The target is 2-C-methyl-D-erythritol 4-phosphate cytidylyltransferase from Bacteroidota.

Target sequence: MDKYVLIVAGGKGLRMGGDLPKQFIPMRGKPLLMHTLEAFHRWDASARIILVLPEDHQPYWNMLCKEIGCKVPHAIVKGGDTRFFSVKNGLDWLLAERRRKGEEDSGLSLVAVHDGVRPFVSPEVVEACFDKAAVTGAVIPVVPMIDSLRETDEKGSHPVDRSRYMAVQTPQVFHLELLTKAYEQPYSSLFTDDASVVEAMGHAIDTVPGDRENIKITTPFDLLIAEAMFAR

Starting nanobody, numbered sequentially along its chain: QVQLVESGGGLVQPGGSLRLSCAASRSVSDMRGTGWYRQAPGKERESVASHTGSGFTLYADSVKGRFTISRDNAKNTVYLQMNSLKPEDTAVYYCTTYERGSTGPSWGQGTQVTVSS

Modelled complex:
């Protein structure tokens, strides 16, 4: 079974003097993005990692890898105008690379799509996603809602049963053929994640328990949390 | 937890056919997907085919065009039709499934397939 990890990075997010993108913010002497790559490499050193990164960020990333000594093998693919097109570019590159290497006839292939600013994903969550996706086709990690929820509109709000809601995380793991076919659909603003792209094709999404610690770092407050988590 | 019982294994000559059956103790509508894995002596267990709950079927490239996975909801049974069998298909074949809402898979005990002259 071939395991691929498509890491998508390139949002604007936090800035730290000189317009430093959030994926490059240093934590414990390494960029956030490097911690994310290392998390997958620790899970499975044989997994093939593809980093989708805006073209104009790639020279800086290459410099960081050289200066810090990144030991994680990975390919670099240029991003697109939206997350959808970034994932599509990564998949297109992956399919072309498999053809070039003569691997398009290899065994069952699974692909994870993961946010570059989620460095705390555990090997247990990653393994559970891949194991289940090999059988059910499309798997995402989810966590329960902690706070009471209200649904709002322009006229007010009402409570909802929070047990019917879950927060979505990454990695989102799919059969490669399934995800590739799903990304042949035209872009739609209804696509909020890779799971929604696959659902639009008519394939159901299955879940596994995620981890509350698997946060997406998007705000200055998240950086404080990240420092505390790295200190553990 | 669902009970899975494989059957249909045996000794067959190269080029022959077998049909494996995986009978489930509960309705297949409670299954989010059913897969066939195999393990040859001294090798890692490998995925062979899967039938997702949404009707999508996937195959390992080594068996594509030779094997067909199918599901009979009325009989709560998943099948693996294996045609054009080769000596390298010799293995113990395991059925596995995920029930709706389960965190882990259920496994059958396996059925031996031997392809030999």

All structures and outcomes here are model predictions, and none comes from an experiment.

## Mutant 1: F56L/Y98N

Is the F56L/Y98N mutant likely to gain or lose affinity for the target?

Result: Likely to lose a great deal.

In the starting nanobody, F56 in CDR2 rests against the target's L178 and H203, while Y98 in CDR3 covers K132, V135 and T136 on a target helix. The mutant has no reliable modelled pose. Losing two aromatic rings probably removes much of the contact surface, though their separate costs are unknown.

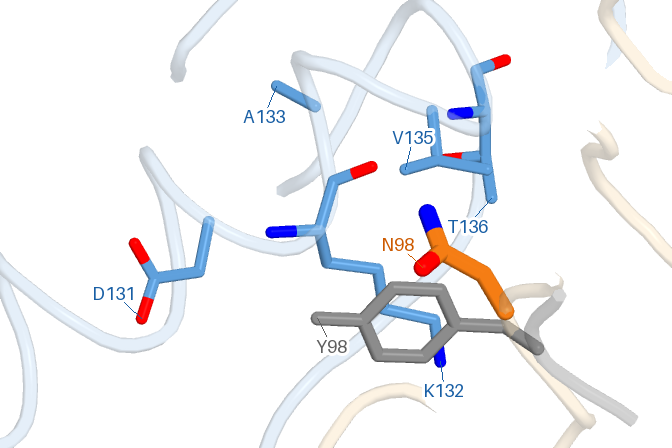
Y98N, overlaid on the earlier pose near target K132, V135 and T136, with the old side chain gray, the new one orange and target residues blue. Only one of the repeated predictions is pictured each time, with dashes for its possible hydrogen bonds; a bond that most other predictions lack is treated as absent in the text.

## Mutant 2: R32G/S50D

Is predicted binding worse or better with R32G/S50D?

Result: Far worse.

R32 in CDR1 lies against the target's T136 and forms a salt bridge with its D206. S50 in CDR2 touches the target's V135. The mutant cannot be placed with confidence. Glycine gives up the side-chain contacts, and aspartate may put a charge against a nonpolar surface, so either edit could be responsible.

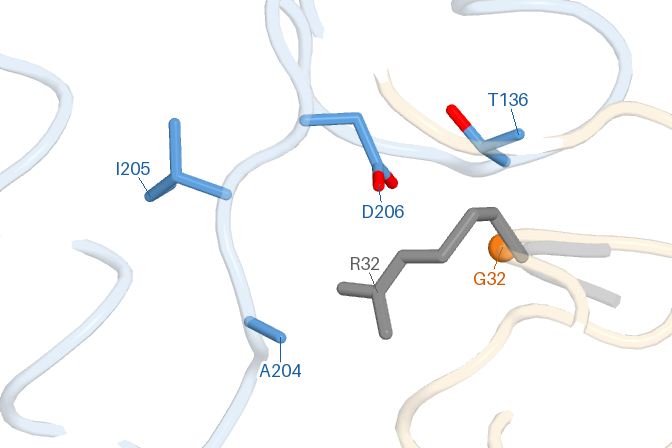
R32G, overlaid on the earlier pose near target T136 and D206.

## Mutant 3: S50R/T52E

Could S50R/T52E weaken the interaction with the target?

Result: Yes, it is predicted to weaken it greatly.

Both are small CDR2 residues: S50 meets the target's V135, and T52 sits against its T136 and hydrogen-bonds to its H203. No dependable pose emerges for the mutant. Two long, charged side chains are plausibly hard to fit where short ones approach the target so closely.

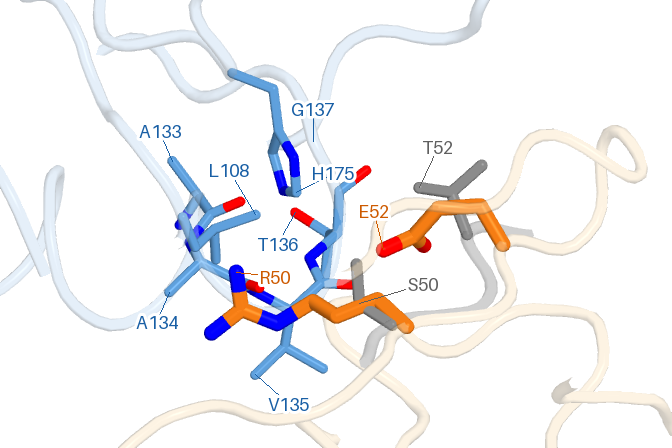
S50R/T52E, overlaid on the earlier pose near target V135, T136 and H175.

## Mutant 4: Y59D/Y98G

With Y59D/Y98G, does predicted binding drop?

Result: Yes, it drops sharply.

Y59 in CDR2 only grazes the target's L108, whereas Y98 spreads across three helix residues. The mutant's placement is uncertain. Stripping the side chain from position 98 is the more obvious suspect, but the new charge at 59 may contribute.

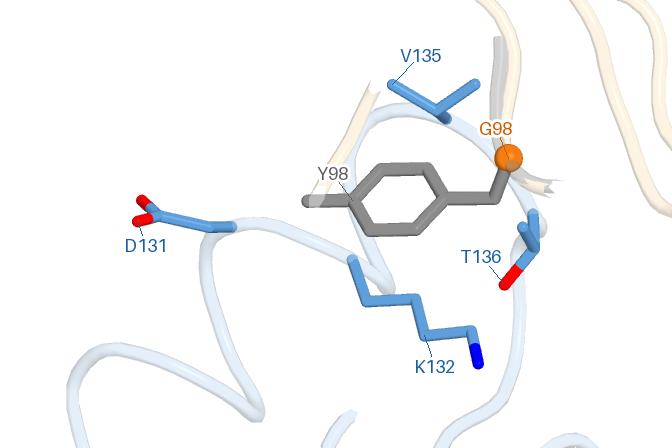
Y98G, overlaid on the earlier pose near target K132, V135 and T136.

## Mutant 5: G33S/T34D

Would G33S/T34D be a stronger or a weaker candidate for binding?

Result: Much weaker, the prediction suggests.

These CDR1 residues make only slight contact, G33 with the target's V135 and T136, and T34 with V135. Even so, the mutant has no trustworthy pose. There may be little room for a side chain at 33, or a charge at 34 may be poorly tolerated near valine.

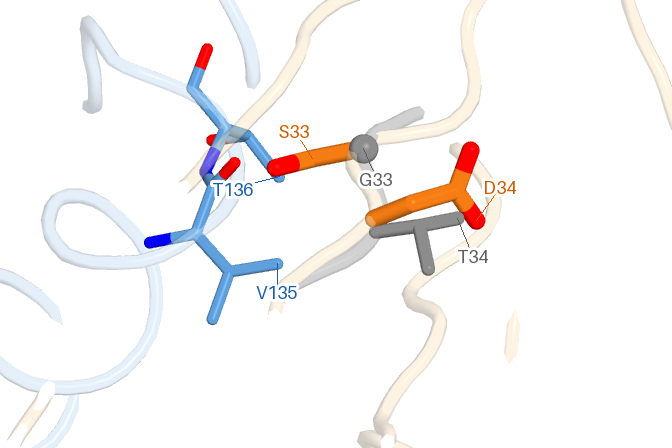
G33S/T34D, overlaid on the earlier pose near target V135 and T136.

## Mutant 6: T34M/G104R

What is the verdict on T34M/G104R: tighter, looser or the same binding?

Result: Tighter, as modelled.

M34 brushes the target's V135 just as threonine did, and position 104 in CDR3 has no lasting target contact as glycine or arginine. The contacts do not explain the gain, and neither edit can claim it alone. Both carry forward in the best design so far.

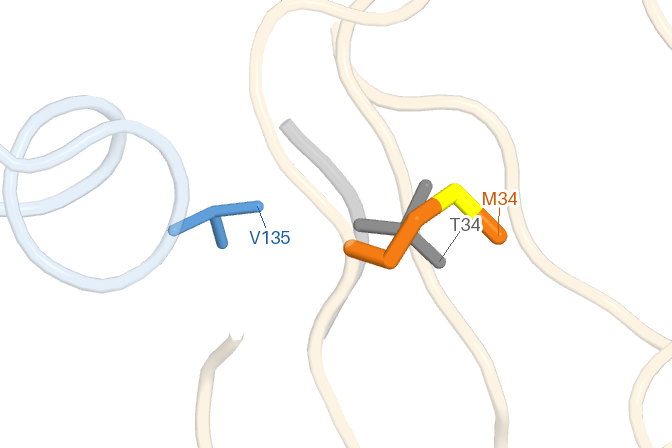
T34M beside target V135.

## Mutant 7: F56I/Y98E

Added to T34M/G104R, is F56I/Y98E likely to gain or lose affinity?

Result: Likely to lose heavily.

The rings that cover the target's L178 and H203 and its helix around V135 are both removed again, and no convincing pose remains. Isoleucine is hydrophobic but lacks a flat face. Glutamate could in principle pair with the target's K132, yet it is probably a poor cover for V135.

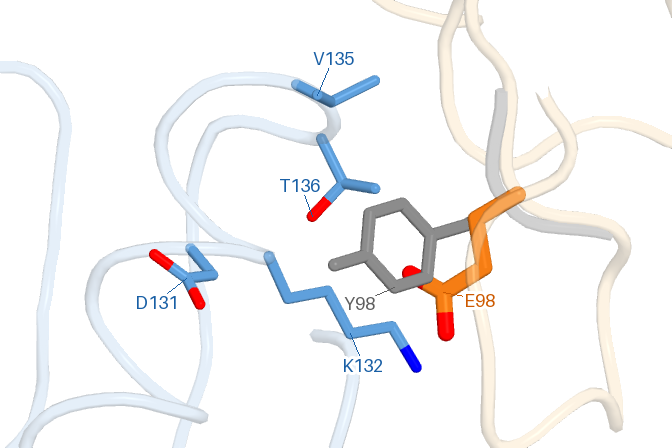
Y98E, overlaid on the earlier pose near target D131, K132 and V135.

## Mutant 8: G33N

Is binding expected to be worse or better with G33N?

Result: Far worse.

This single edit replaces a glycine that lightly touches the target's V135 and T136, and the complex can no longer be modelled reliably. Together with G33S/T34D, it suggests that position 33 needs glycine, either to leave room for the helix or to shape the binder's loop. A residue can matter while making little contact.

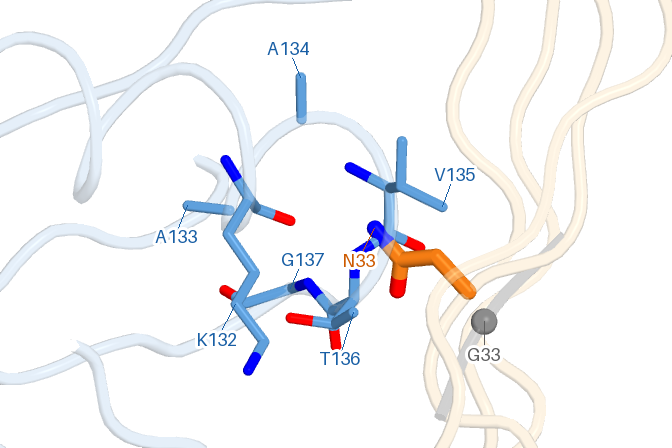
G33N, overlaid on the earlier pose near target V135 and T136.

## Mutant 9: Y98H

Could Y98H weaken the interaction?

Result: Yes, it likely weakens it severely.

Histidine keeps an aromatic ring in place of the tyrosine that lies on the target's K132, V135 and T136, but the mutant finds no secure pose. Its ring is smaller and more polar, and presumably covers this patch less well. An edit at 98 alone is enough to cause a large predicted loss.

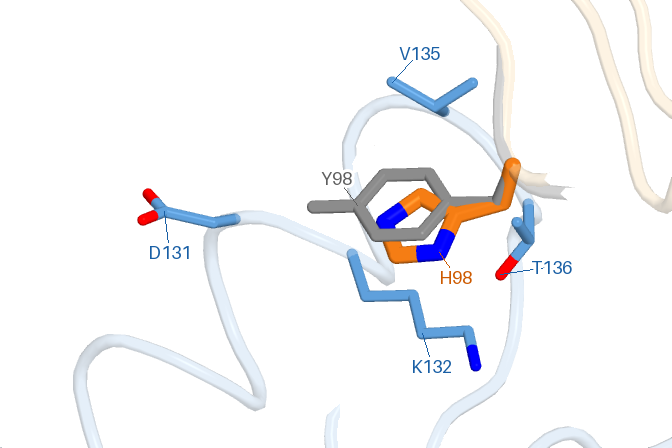
Y98H, overlaid on the earlier pose near target K132, V135 and T136.

## Mutant 10: R32V/S54L

Does modelled binding drop with R32V/S54L?

Result: Yes, it drops steeply.

Valine cannot form the salt bridge that R32 makes with the target's D206. Leucine lacks the hydroxyl of S54, a CDR2 residue that touches the target's H203 and hydrogen-bonds to the backbone of its A204. The mutant's pose is unresolved. Nonpolar side chains may suit this polar edge badly, but the two effects cannot be separated.

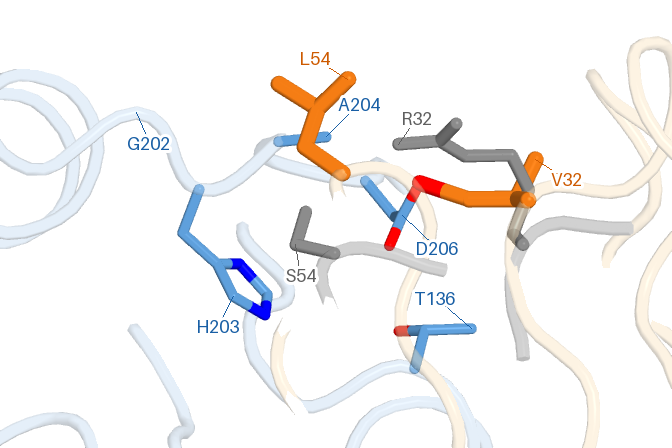
R32V/S54L near target H203, A204 and D206.

## Mutant 11: T52L/T103F

Would T52L/T103F make a stronger or a weaker candidate?

Result: A much weaker one, by prediction.

L52 touches the target's T136 and G137 but loses threonine's hydrogen bond to H203. In CDR3, F103 extends the contact with the target's P209 to T207 and V208. Elsewhere, the binder's R32 gains contact with A204, while two hydrogen bonds disappear: binder S54 to the backbone of A204, and the backbone bond from binder D61 to target S106. The added bulk seems to shift the fit, trading polar anchors for packing that does not compensate.

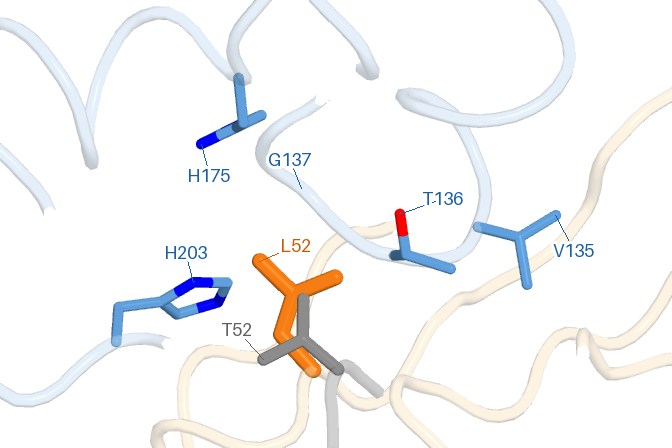
T52L near target T136, G137 and H203.

## Mutant 12: L58D/T103D

Does L58D/T103D give tighter, looser or the same binding?

Result: Looser, in the model.

L58 in CDR2 leans on the target's L108 and H175. D58 keeps only L108 and brings its negative charge close to the target's E177. D103 still touches P209, as threonine did. Lost packing and repulsion at 58 are a plausible explanation, although a cost at 103 cannot be excluded.

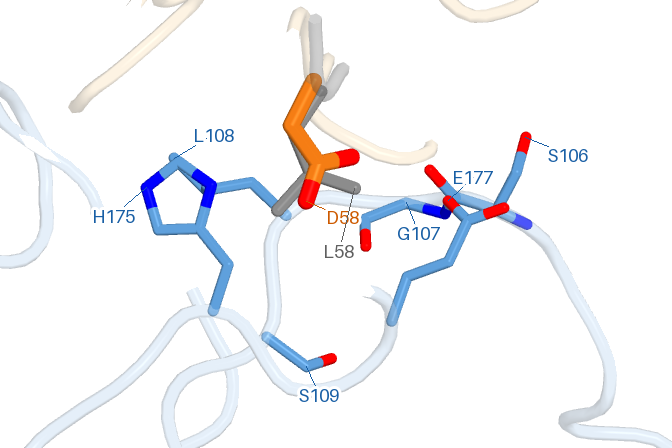
L58D near target L108, H175 and E177.

## Mutant 13: R32E

Is the R32E mutant likely to gain or lose affinity?

Result: Likely to gain.

Reversing the charge gives up the salt bridge to the target's D206, but E32 forms a new one with its K132. It still lies against T136 and D206, despite sharing the latter's charge, and the binder's framework residue Y37 gains contact with V135. With both a positive and a negative partner within reach, this position appears to do better paired with K132. R32E joins T34M/G104R in the best design so far.

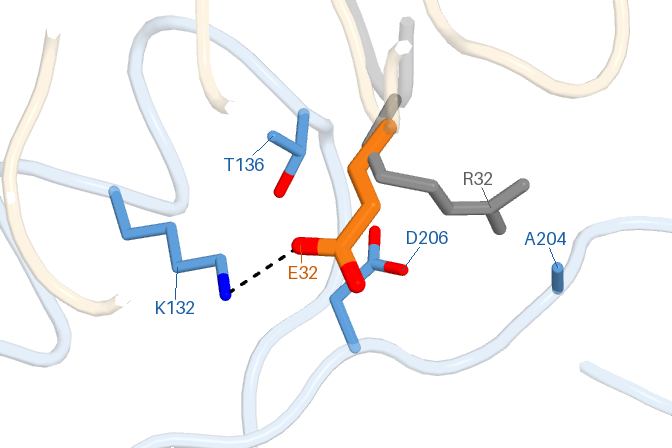
R32E near target K132, T136 and D206.

## Mutant 14: L58K

Against this updated design, is predicted binding worse or better with L58K?

Result: Worse.

Leucine here touches the target's H175. Lysine keeps that contact, reaches G107 and forms a salt bridge with E177, but the binder's F56 loses contact with the target's M201. An exposed salt bridge may not repay the cost of shedding water and disturbing nearby packing. Mutants with either charge at 58 have now fared worse.

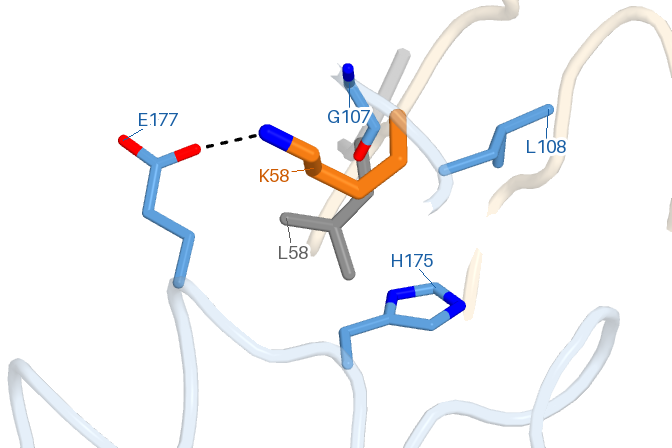
L58K near target G107, H175 and E177.

## Mutant 15: Y98F

Could Y98F weaken the interaction with the target?

Result: Yes, it likely weakens it.

Phenylalanine retains the contacts with the target's K132, V135 and T136 and adds D131. The loss is milder than with histidine, which suggests that a large ring does much of the work. The missing hydroxyl evidently matters too, though the contacts do not show why.

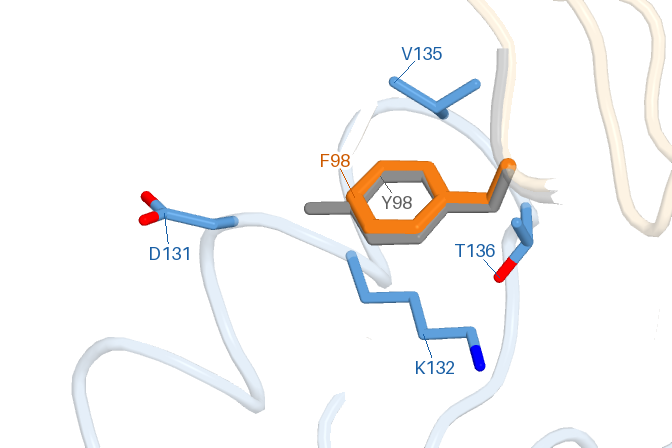
Y98F near target D131, K132, V135 and T136.

## Mutant 16: S29A/L58F

With S29A/L58F, does predicted binding drop?

Result: No, it climbs.

Position 29 in CDR1 has no persistent target contact before or after. Where L58 touches the target's H175, F58 also reaches E177 and L178. A broad, uncharged ring probably suits this surface, although an indirect effect of S29A remains possible. Both edits are kept.

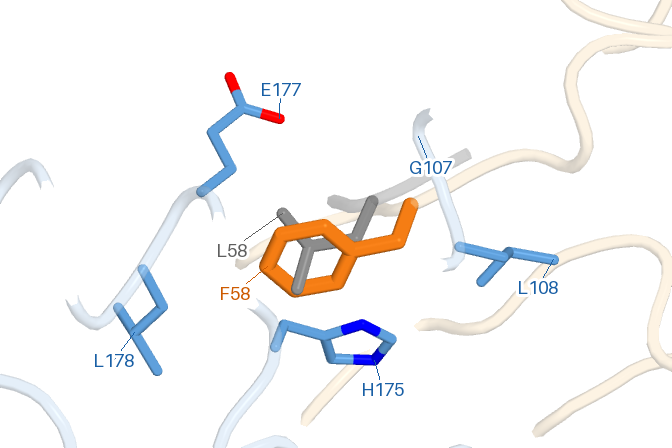
L58F near target H175, E177 and L178.

## What the predictions favor

The best design overall carries S29A/R32E/T34M/L58F/G104R. It is predicted to bind far better than the starting nanobody, with a confidently modelled interface.

Final sequence: QVQLVESGGGLVQPGGSLRLSCAASRSVADMEGMGWYRQAPGKERESVASHTGSGFTFYADSVKGRFTISRDNAKNTVYLQMNSLKPEDTAVYYCTTYERGSTRPSWGQGTQVTVSS

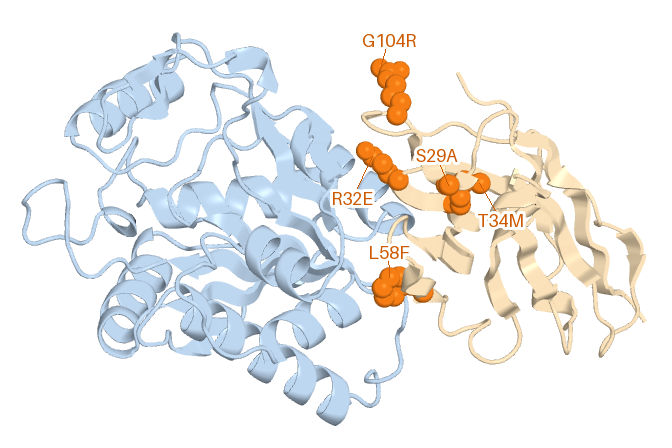
The final complex, with the target pale blue, the binder pale orange and side chains that differ from the start as orange spheres.

The predictions favor a binder that covers the target helix at K132, V135 and T136. Tyrosine serves best of the residues tried at binder position 98, with glycine at 33 and Y37 and a small S50 against V135. Glutamate at 32 and the backbone of S102 both engage the target's K132.

Next to this helix, they favor aromatic rings at binder positions 56 and 58, covering the target's H175, L178, M201 and H203. Small hydroxyl residues at 52 and 54 supply hydrogen bonds to H203 and the backbone of A204. The support for positions 50, 52, 54 and 56 comes from contacts and paired edits, so it is less direct.

The changes to avoid are replacing Y98, adding a side chain at 33, putting a charge at 58, and crowding 50, 52 or 54 with bulky or charged residues. An extra contact or salt bridge is no guarantee of better predicted binding, especially when existing contacts are lost to make it.